Minibinder design against a Heyndrickxia flavoprotein

Target sequence: MDSTFHPFLNKYLAIWGKSSLQELKELISENYQAREITGKEIIDFGFIESIEGWEQGFHFVVENGAEWELNKLSIIQLNKREVLAIIFAALVINGERLDNGNLFFQTFRREINNDWKLVRSYIEAGALTDFVLNEWEENIF

Starting binder, 90 residues: MLERLLDIIRRFLERQKERRERRGDDDEGPFQGGFSFVRAFFAHFVTKIIRAIGDSDENYAALEELLFALRNGTHAEVFRALKAFVEYYD

Structure prediction before any mutation:
Amino acid sequence: MDSTFHPFLNKYLAIWGKSSLQELKELISENYQAREITGKEIIDFGFIESIEGWEQGFHFVVENGAEWELNKLSIIQLNKREVLAIIFAALVINGERLDNGNLFFQTFRREINNDWKLVRSYIEAGALTDFVLNEWEENIF
Amino acid sequence: MLERLLDIIRRFLERQKERRERRGDDDEGPFQGGFSFVRAFFAHFVTKIIRAIGDSDENYAALEELLFALRNGTHAEVFRALKAFVEYYD
């Protein structure tokens, strides 16, 4: 694993955790593409839509006093310059974790200038938090 | 609790209207991944209200209908259900 990835991922999750849109958008490639699965729906979107979605989520969290719980489930080298991080994200409100969250499969690429950027996501939205976290602890490798 | 829920929904809907106007888009409702977290928040809040007021309260039916949509609907159906809920109480 490239030794610069884990420090980058920790920074990325810290920025997400404090709902900092301005810092986060600097970590997202302008060529970013994502697919979200929500029950019966499949939604494909790019960088602009992604920033709007992050803005919506971050503003809502800050405005309503929610907190992020971000769980690193797995980190997988895909090729010389790309790493897949599997992250489960849920909200916590007044110390109570919500029953549903989103399972993110996020590909990061080390660009030519040696910066890491988020380049792709596949998102399973609305997954049951307890099921996902228990299955990953027990059944992953 | 109900008035706070209504206020939060109204602010959310106003922000969505502003986003739609910035894009010049006639599509209703958000379709981005952030909305899944918003749905989870509202489902949690509605559930807490229902537990506090019980099934004999005059607001029970409207809250249960909203909760059903939050749990089972598409993003578009949920967005419409949020609008309908606010309109019922205006």
């Amino acid at each position: 694993m490239d030794s610069t990835f884990h420090p980058f991922l920790n920074k990325y999750l810290a920025i997400w955790g404090k709902s900092s849109l301005q810092e986060l958008k600097e970590l997202i490639s302008e060529n970013y593409q994502a697919r979200e699965i929500t029950g019966k729906e499949i939604i494909d979107f790019g960088f602009i839509e992604s920033i709007e979605g992050w803005e919506q989520g971050f503003h809502f969290v800050v405005e309503n006093g929610a907190e992020w719980e971000l769980n690193k489930l797995s980190i997988i080298q895909l090729n010389k310059r790309e790493v897949l991080a599997i992250i489960f994200a849920a909200l916590v409100i007044n110390g109570e974790r919500l029953d549903n969250g989103n399972l993110f499969f996020q590909t990061f690429r080390r660009e030519i200038n040696n910066d890491w950027k988020l380049v792709r996501s596949y998102i399973e939205a609305g997954a049951l938090t307890d099921f996902v976290l228990n299955e990953w602890e027990e059944n992953i490798f | 609790m109900l008035e706070r829920l209504l206020d939060i929904i109204r602010r959310f809907l106003e922000r969505q209207k502003e986003r739609r106007e910035r894009r010049g888009d006639d599509d209703e409702g958000p379709f981005q991944g952030g909305f899944s977290f918003v749905r989870a928040f509202f489902a949690h809040f509605v559930t807490k209200i229902i537990r506090a007021i019980g099934d004999s309260d005059e607001n029970y039916a409207a809250l249960e209908e909203l909760l059903f949509a939050l749990r089972n609907g598409t993003h578009a159906e949920v967005f419409r259900a949020l609008k309908a809920f606010v309109e019922y109480y205006d």

The site spans a target helix running through Glu52, Gln56 and Phe60, and strands bearing Glu36, Trp68 and Asn102. The binder meets it mainly with its first two helices. Every structure and binding outcome here is computed, not measured. Each mutant is made from the incumbent, the best design so far, and its replacements are dropped unless it takes over.

If we introduce Ser36Asp and Phe41Leu, the prediction is far looser binding. Binder Ser36 had hydrogen-bonded to target Asn102, and binder Phe41 had rested against target Phe60, Asn64 and Ile93. The mutant cannot be placed reliably, so the cause is unresolved.

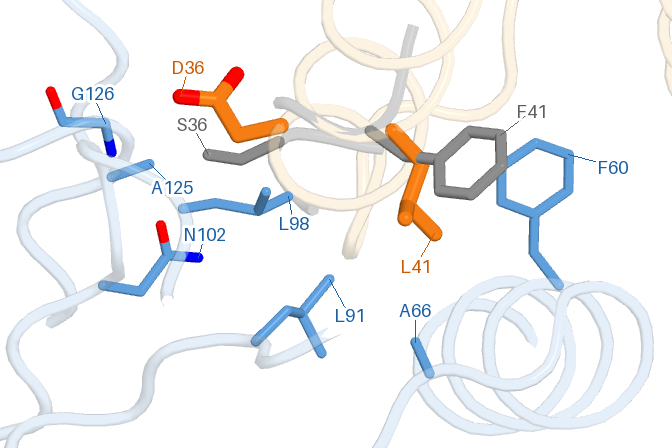
Phe41Leu and Ser36Asp near target Phe60 and Asn102, with old side chains gray, new ones orange and target residues blue. The close-ups each come from a single predicted structure, whose polar contacts are dashed; the text follows the consensus of the predictions, so the two can differ.

With Phe12Trp and Arg22His, the binder is predicted to underperform the incumbent. The larger ring at 12 still meets target Phe60 but finds no new partner, while position 22 loses a marginal contact with target Glu55. These small changes do not clearly explain the decline.

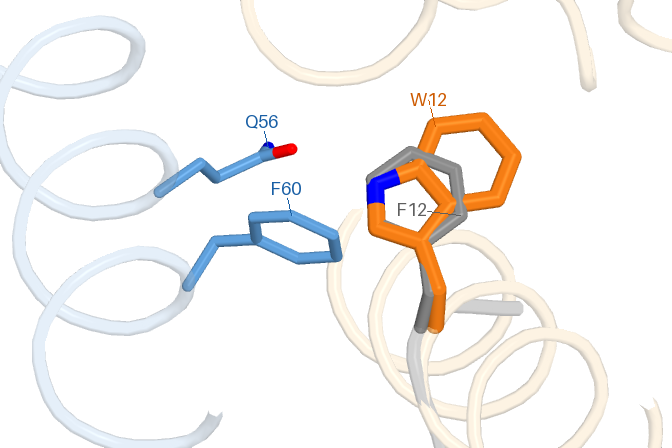
Phe12Trp beside target Gln56 and Phe60.

Carrying Phe12Thr, Ser36Tyr, Phe41Val and Thr74Tyr, the binder is expected to be far weaker. No dependable pose emerges. Shrinking both phenylalanines plausibly strips cover from target Phe60, though the new tyrosines may contribute.

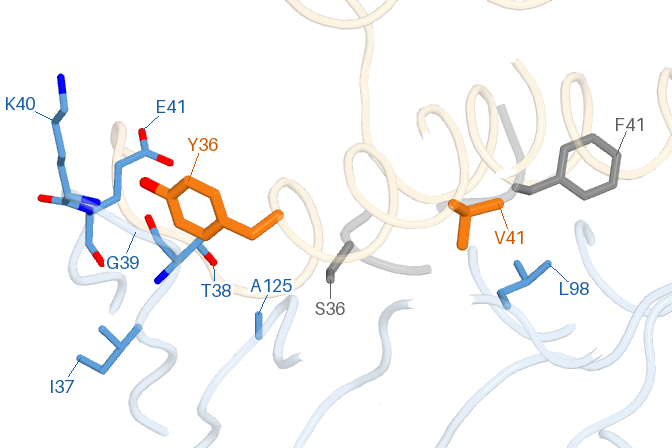
Phe41Val and Ser36Tyr, overlaid on the earlier pose, near target Thr38 and Leu98.

Gly34Met with Val38Ile appears highly beneficial to predicted binding. Binder Gly34 only grazed the target, whereas methionine reaches target Gly53, Trp54, Gly57, Phe58 and Trp68. The target's glycines leave room beside its aromatic rings, which a flexible, nonpolar side chain seems to fill. Binder Ile38 keeps valine's contact with target Phe60. Neither replacement is tested alone, and both enter the new incumbent.

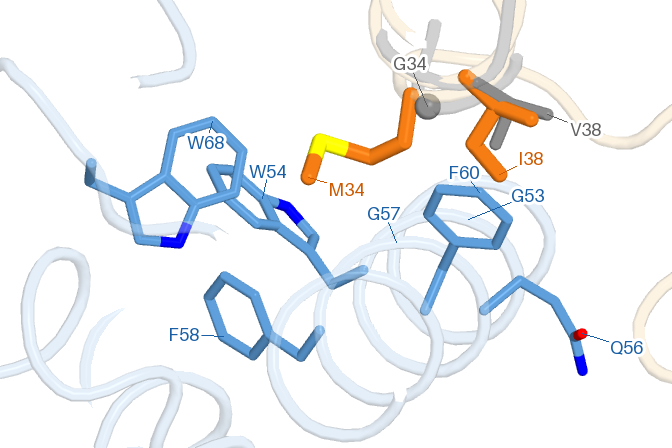
Gly34Met and Val38Ile among target Gly53, Trp54, Gly57, Phe60 and Trp68.

If we introduce Arg15Tyr, Arg19Ile, Gln32Pro and Ala40Gln, we see tighter modelled binding. Like the arginine, binder Tyr15 lies against target Gln56 and His59, but it hydrogen-bonds to Glu55 instead of His59. Binder Ile19 trades a salt bridge with target Glu52 for close contact along Glu52, Glu55 and Gln56. Binder Pro32 keeps target Ile43 and Phe45 and adds Glu49, while binder Gln40 reaches target Asn100 and hydrogen-bonds to Asn102. The gain may reflect a closer overall fit, and this mutant becomes the incumbent.

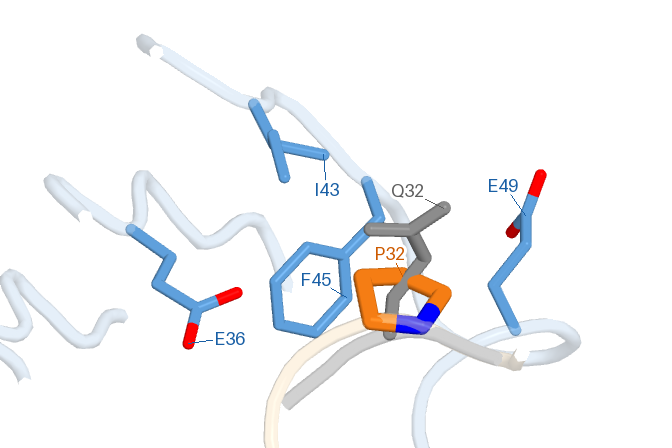
Gln32Pro beside target Ile43, Phe45 and Glu49.

The mutant bearing Gly33Leu, Met34Asn, Gln40Asp and Phe41Leu falls far below the incumbent in predicted binding. Its placement is uncertain. Nonpolar bulk is lost at 34 and 41, and leucine might disturb the backbone hydrogen bond from binder Gly33 to target Glu36.

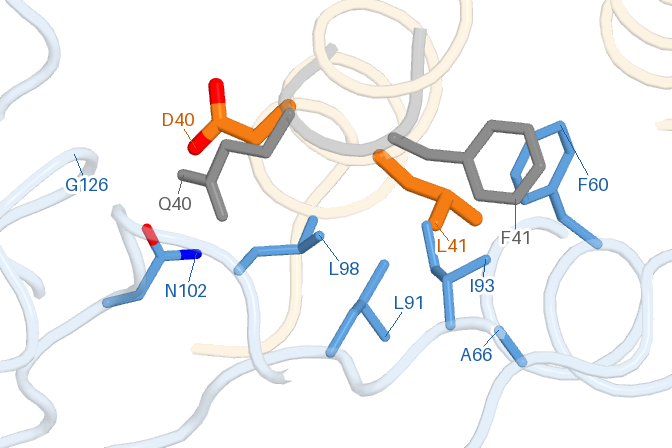
Phe41Leu and Gln40Asp, overlaid on the earlier pose, near target Phe60, Ile93 and Asn102.

Carrying Phe12His, Tyr15Asn, Ser36Tyr and His75Ile, the binder is predicted to be weaker. Binder His12 keeps the old ring's contacts, but Asn15 retains only target His59. Binder Tyr36 settles against target Thr38, Ala125 and Gly126, giving up hydrogen bonds to Glu36 and Asn102. Position 75 also loses its bond to target Glu36, suggesting that the added bulk does not repay the lost polar pairing.

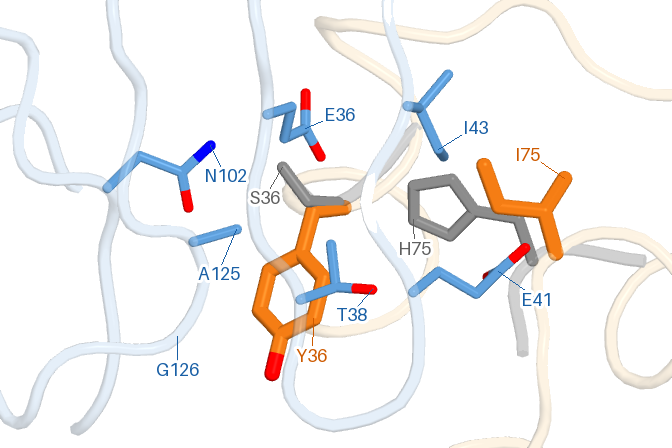
Ser36Tyr and His75Ile near target Glu36, Thr38 and Asn102.

Together, Tyr15Arg, Asp27Pro, Pro32Arg and Met34Gly appear very detrimental to computed binding. Glycine vacates the methionine's pocket, binder Arg32 leaves target Ile43 and Phe45, and binder Arg15 holds only target His59. Position 27 stays clear of the target. Reversing earlier replacements at 15 and 34 likely explains part of the fall.

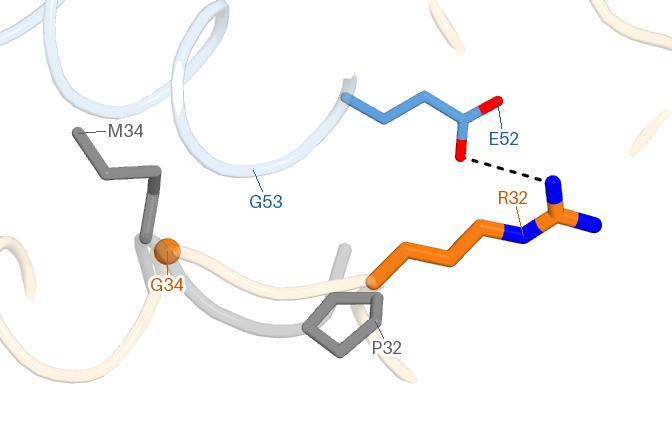
Pro32Arg and Met34Gly near target Glu52 and Gly53, with the old binder overlaid on the new pose.

If we introduce Ile19Val, Arg22Lys, Gln40Val and Phe41Tyr, the model gives much looser binding. The shorter binder Val19 touches only target Glu55, and Lys22 lacks the salt bridge that arginine makes to it in the incumbent. Binder Val40 cannot hydrogen-bond to target Asn102. Binder Tyr41 keeps phenylalanine's partners, so the contacts point more toward the other replacements.

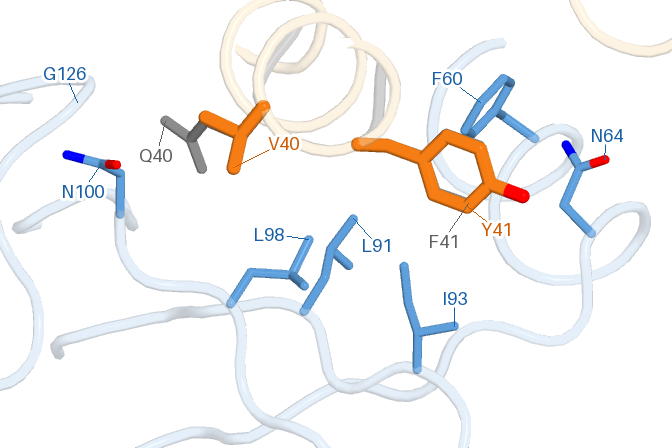
Phe41Tyr and Gln40Val near target Phe60, Ile93, Leu98 and Asn100.

With Ile8Lys, Met34Glu, Lys48Tyr and Asn72Asp, the binder is expected to trail the incumbent badly. Binder Glu34 keeps only target Gly57, and a carboxylate probably suits that aromatic pocket poorly. Binder Lys8 hydrogen-bonds to target Asn64 but leaves Phe60. The salt bridge from position 48 to target Glu96 disappears, as does a faint contact at binder position 72.

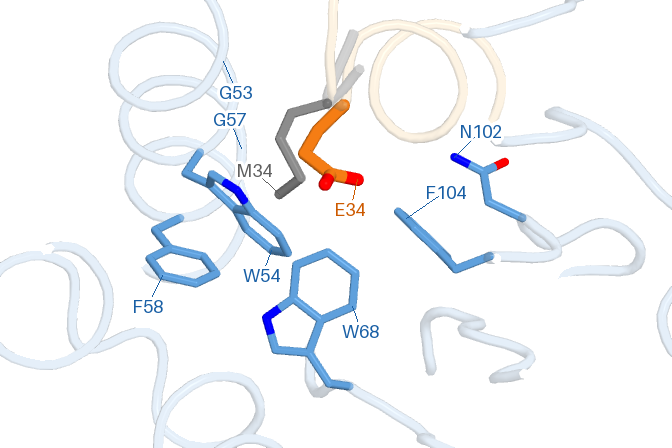
Met34Glu among target Trp54, Gly57, Phe58 and Trp68.

Carrying Thr47Lys and Phe85Leu, the binder is predicted to be about as strong as the incumbent. Neither original residue steadily touched the target. Binder Lys47 gains a salt bridge to target Asp99 while binder Lys48 loses its bridge to target Glu96, and the changes may cancel.

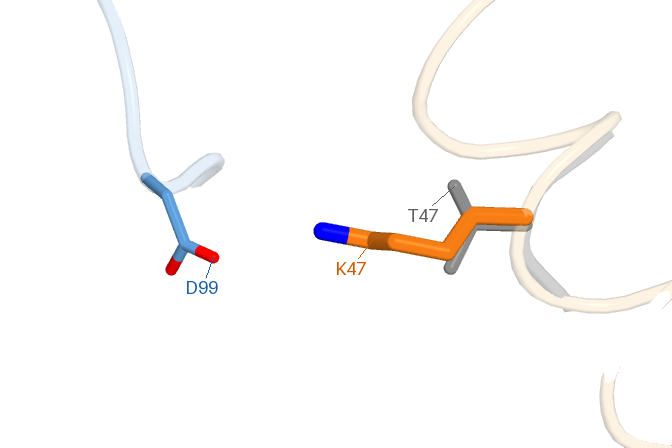
Thr47Lys beside target Asp99.

The combination of Arg4Ala, Phe12Val, Tyr15Gln and Pro32Ala appears detrimental to modelled binding. Each smaller side chain gives something up: position 4 a glancing contact with target Asn64, 12 target Gln56, 15 target Glu55 and Gln56, and 32 target Glu49. Thinner coverage of the target helix is a plausible cause.

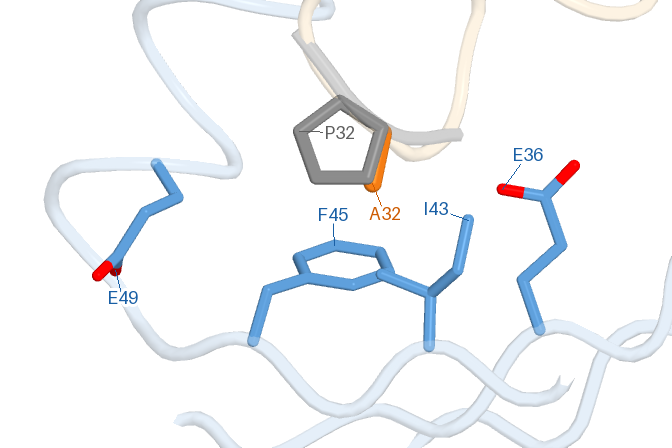
Pro32Ala beside target Ile43, Phe45 and Glu49.

If we introduce Gln16Ser, Met34Gln, Arg39Lys and His75Ala, looser binding is predicted. Binder Gln34 is close to methionine in length but more polar, and no longer reaches target Phe58 or Trp68. Binder Ala75 keeps only the backbone hydrogen bond to target Glu41, losing Glu36, Thr38 and Ile43. Positions 16 and 39 keep their contacts, making them less likely causes.

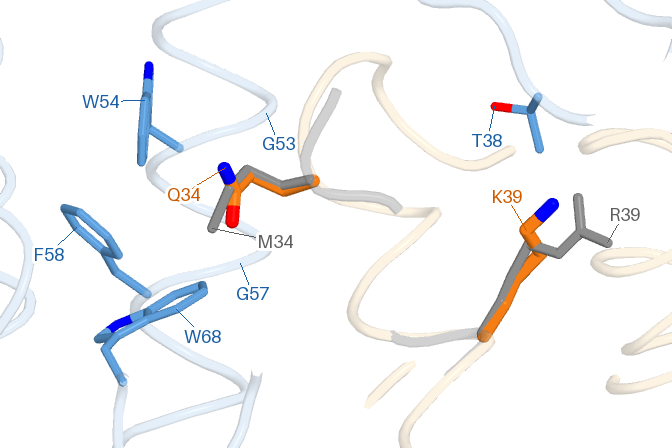
Met34Gln and Arg39Lys near target Thr38, Trp54, Phe58 and Trp68.

The mutant with Arg11Lys and Arg23Ser roughly matches the incumbent in computed binding. Binder Lys11 only brushes target Glu63, and binder Ser23 makes a hydrogen bond to target Glu52. Both arginines had formed salt bridges, which seem to contribute little, perhaps because water competes for them.

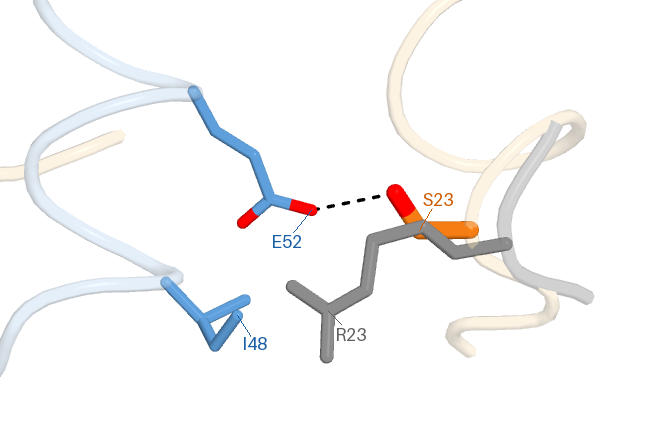
Arg23Ser near target Ile48 and Glu52.

Carrying Arg11Lys, Phe12His, Gln16His and Arg39Ser, the binder is expected to bind much as the incumbent does. Binder His12 still lies against target Gln56 and Phe60, and His16 preserves the hydrogen bond to Gln56. The bridge to target Glu63 and a slight contact with target Thr38 are lost. Histidine apparently supplies enough of a ring at 12.

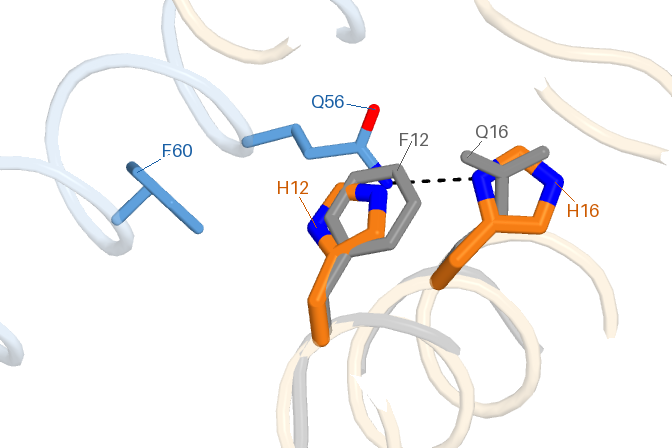
Phe12His and Gln16His beside target Gln56 and Phe60.

Tyr15Phe, Arg23Ser, Phe31Ser and Phe41Arg together appear severely detrimental to predicted binding. The binder adopts a different pose, with Phe15 against target Ala34, Arg35 and Tyr122. Since Arg23Ser was tolerated earlier, suspicion falls on the lost hydroxyl at 15, the lost ring at 31 beside target Gly53, or the new charge at 41.

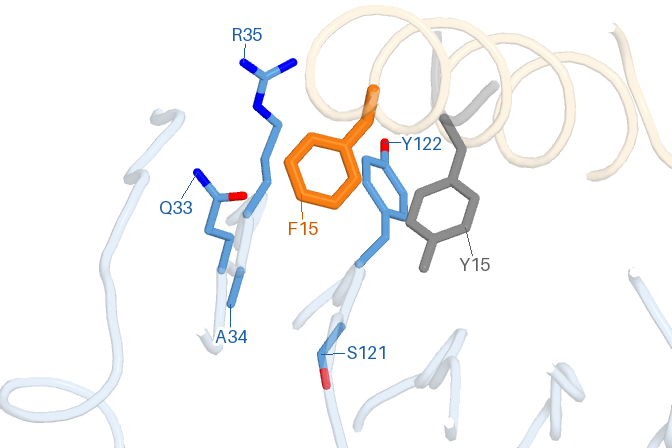
Tyr15Phe near target Ala34, Arg35 and Tyr122, with the old binder overlaid on the new pose.

The best design carries Arg15Tyr, Arg19Ile, Gln32Pro, Gly34Met, Val38Ile and Ala40Gln. It has a confidently modelled interface and is predicted to bind far better than the start.

Final sequence: MLERLLDIIRRFLEYQKEIRERRGDDDEGPFPGMFSFIRQFFAHFVTKIIRAIGDSDENYAALEELLFALRNGTHAEVFRALKAFVEYYD

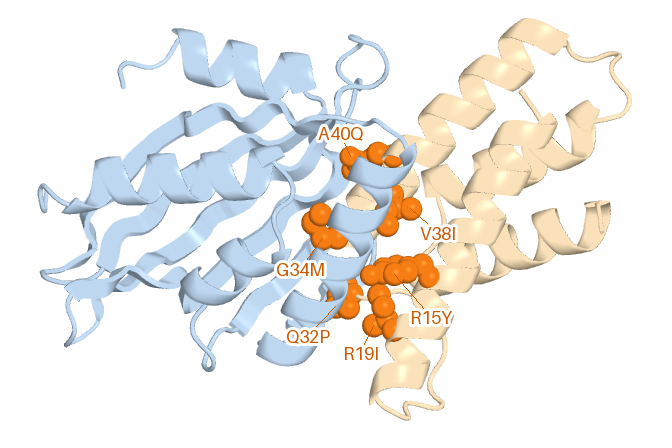
The final complex, with the target pale blue, the binder pale orange and side chains differing from the start as orange spheres.

The predictions favor a nonpolar center, although grouped replacements leave individual contributions uncertain. Binder Met34 fills the space beside target Trp54, Phe58 and Trp68, next to binder Phe37, which is never varied. Binder Ile8, Ile38, Phe41, Phe42 and a phenylalanine or histidine at 12 cover target Phe60. Binder Tyr15 and Ile19 lie along the target helix, and Pro32 meets target Ile43 and Phe45.

Around that center, the models favor hydrogen bonds from binder Ser36, Gln40 and His75 to target Glu36 and Asn102, while the salt bridges from binder 11 and 23 look dispensable. They argue against glycine or polar residues at binder 34, shorter side chains at 15 and 19, and replacing Phe41, since every mutant that does so is predicted to be far worse.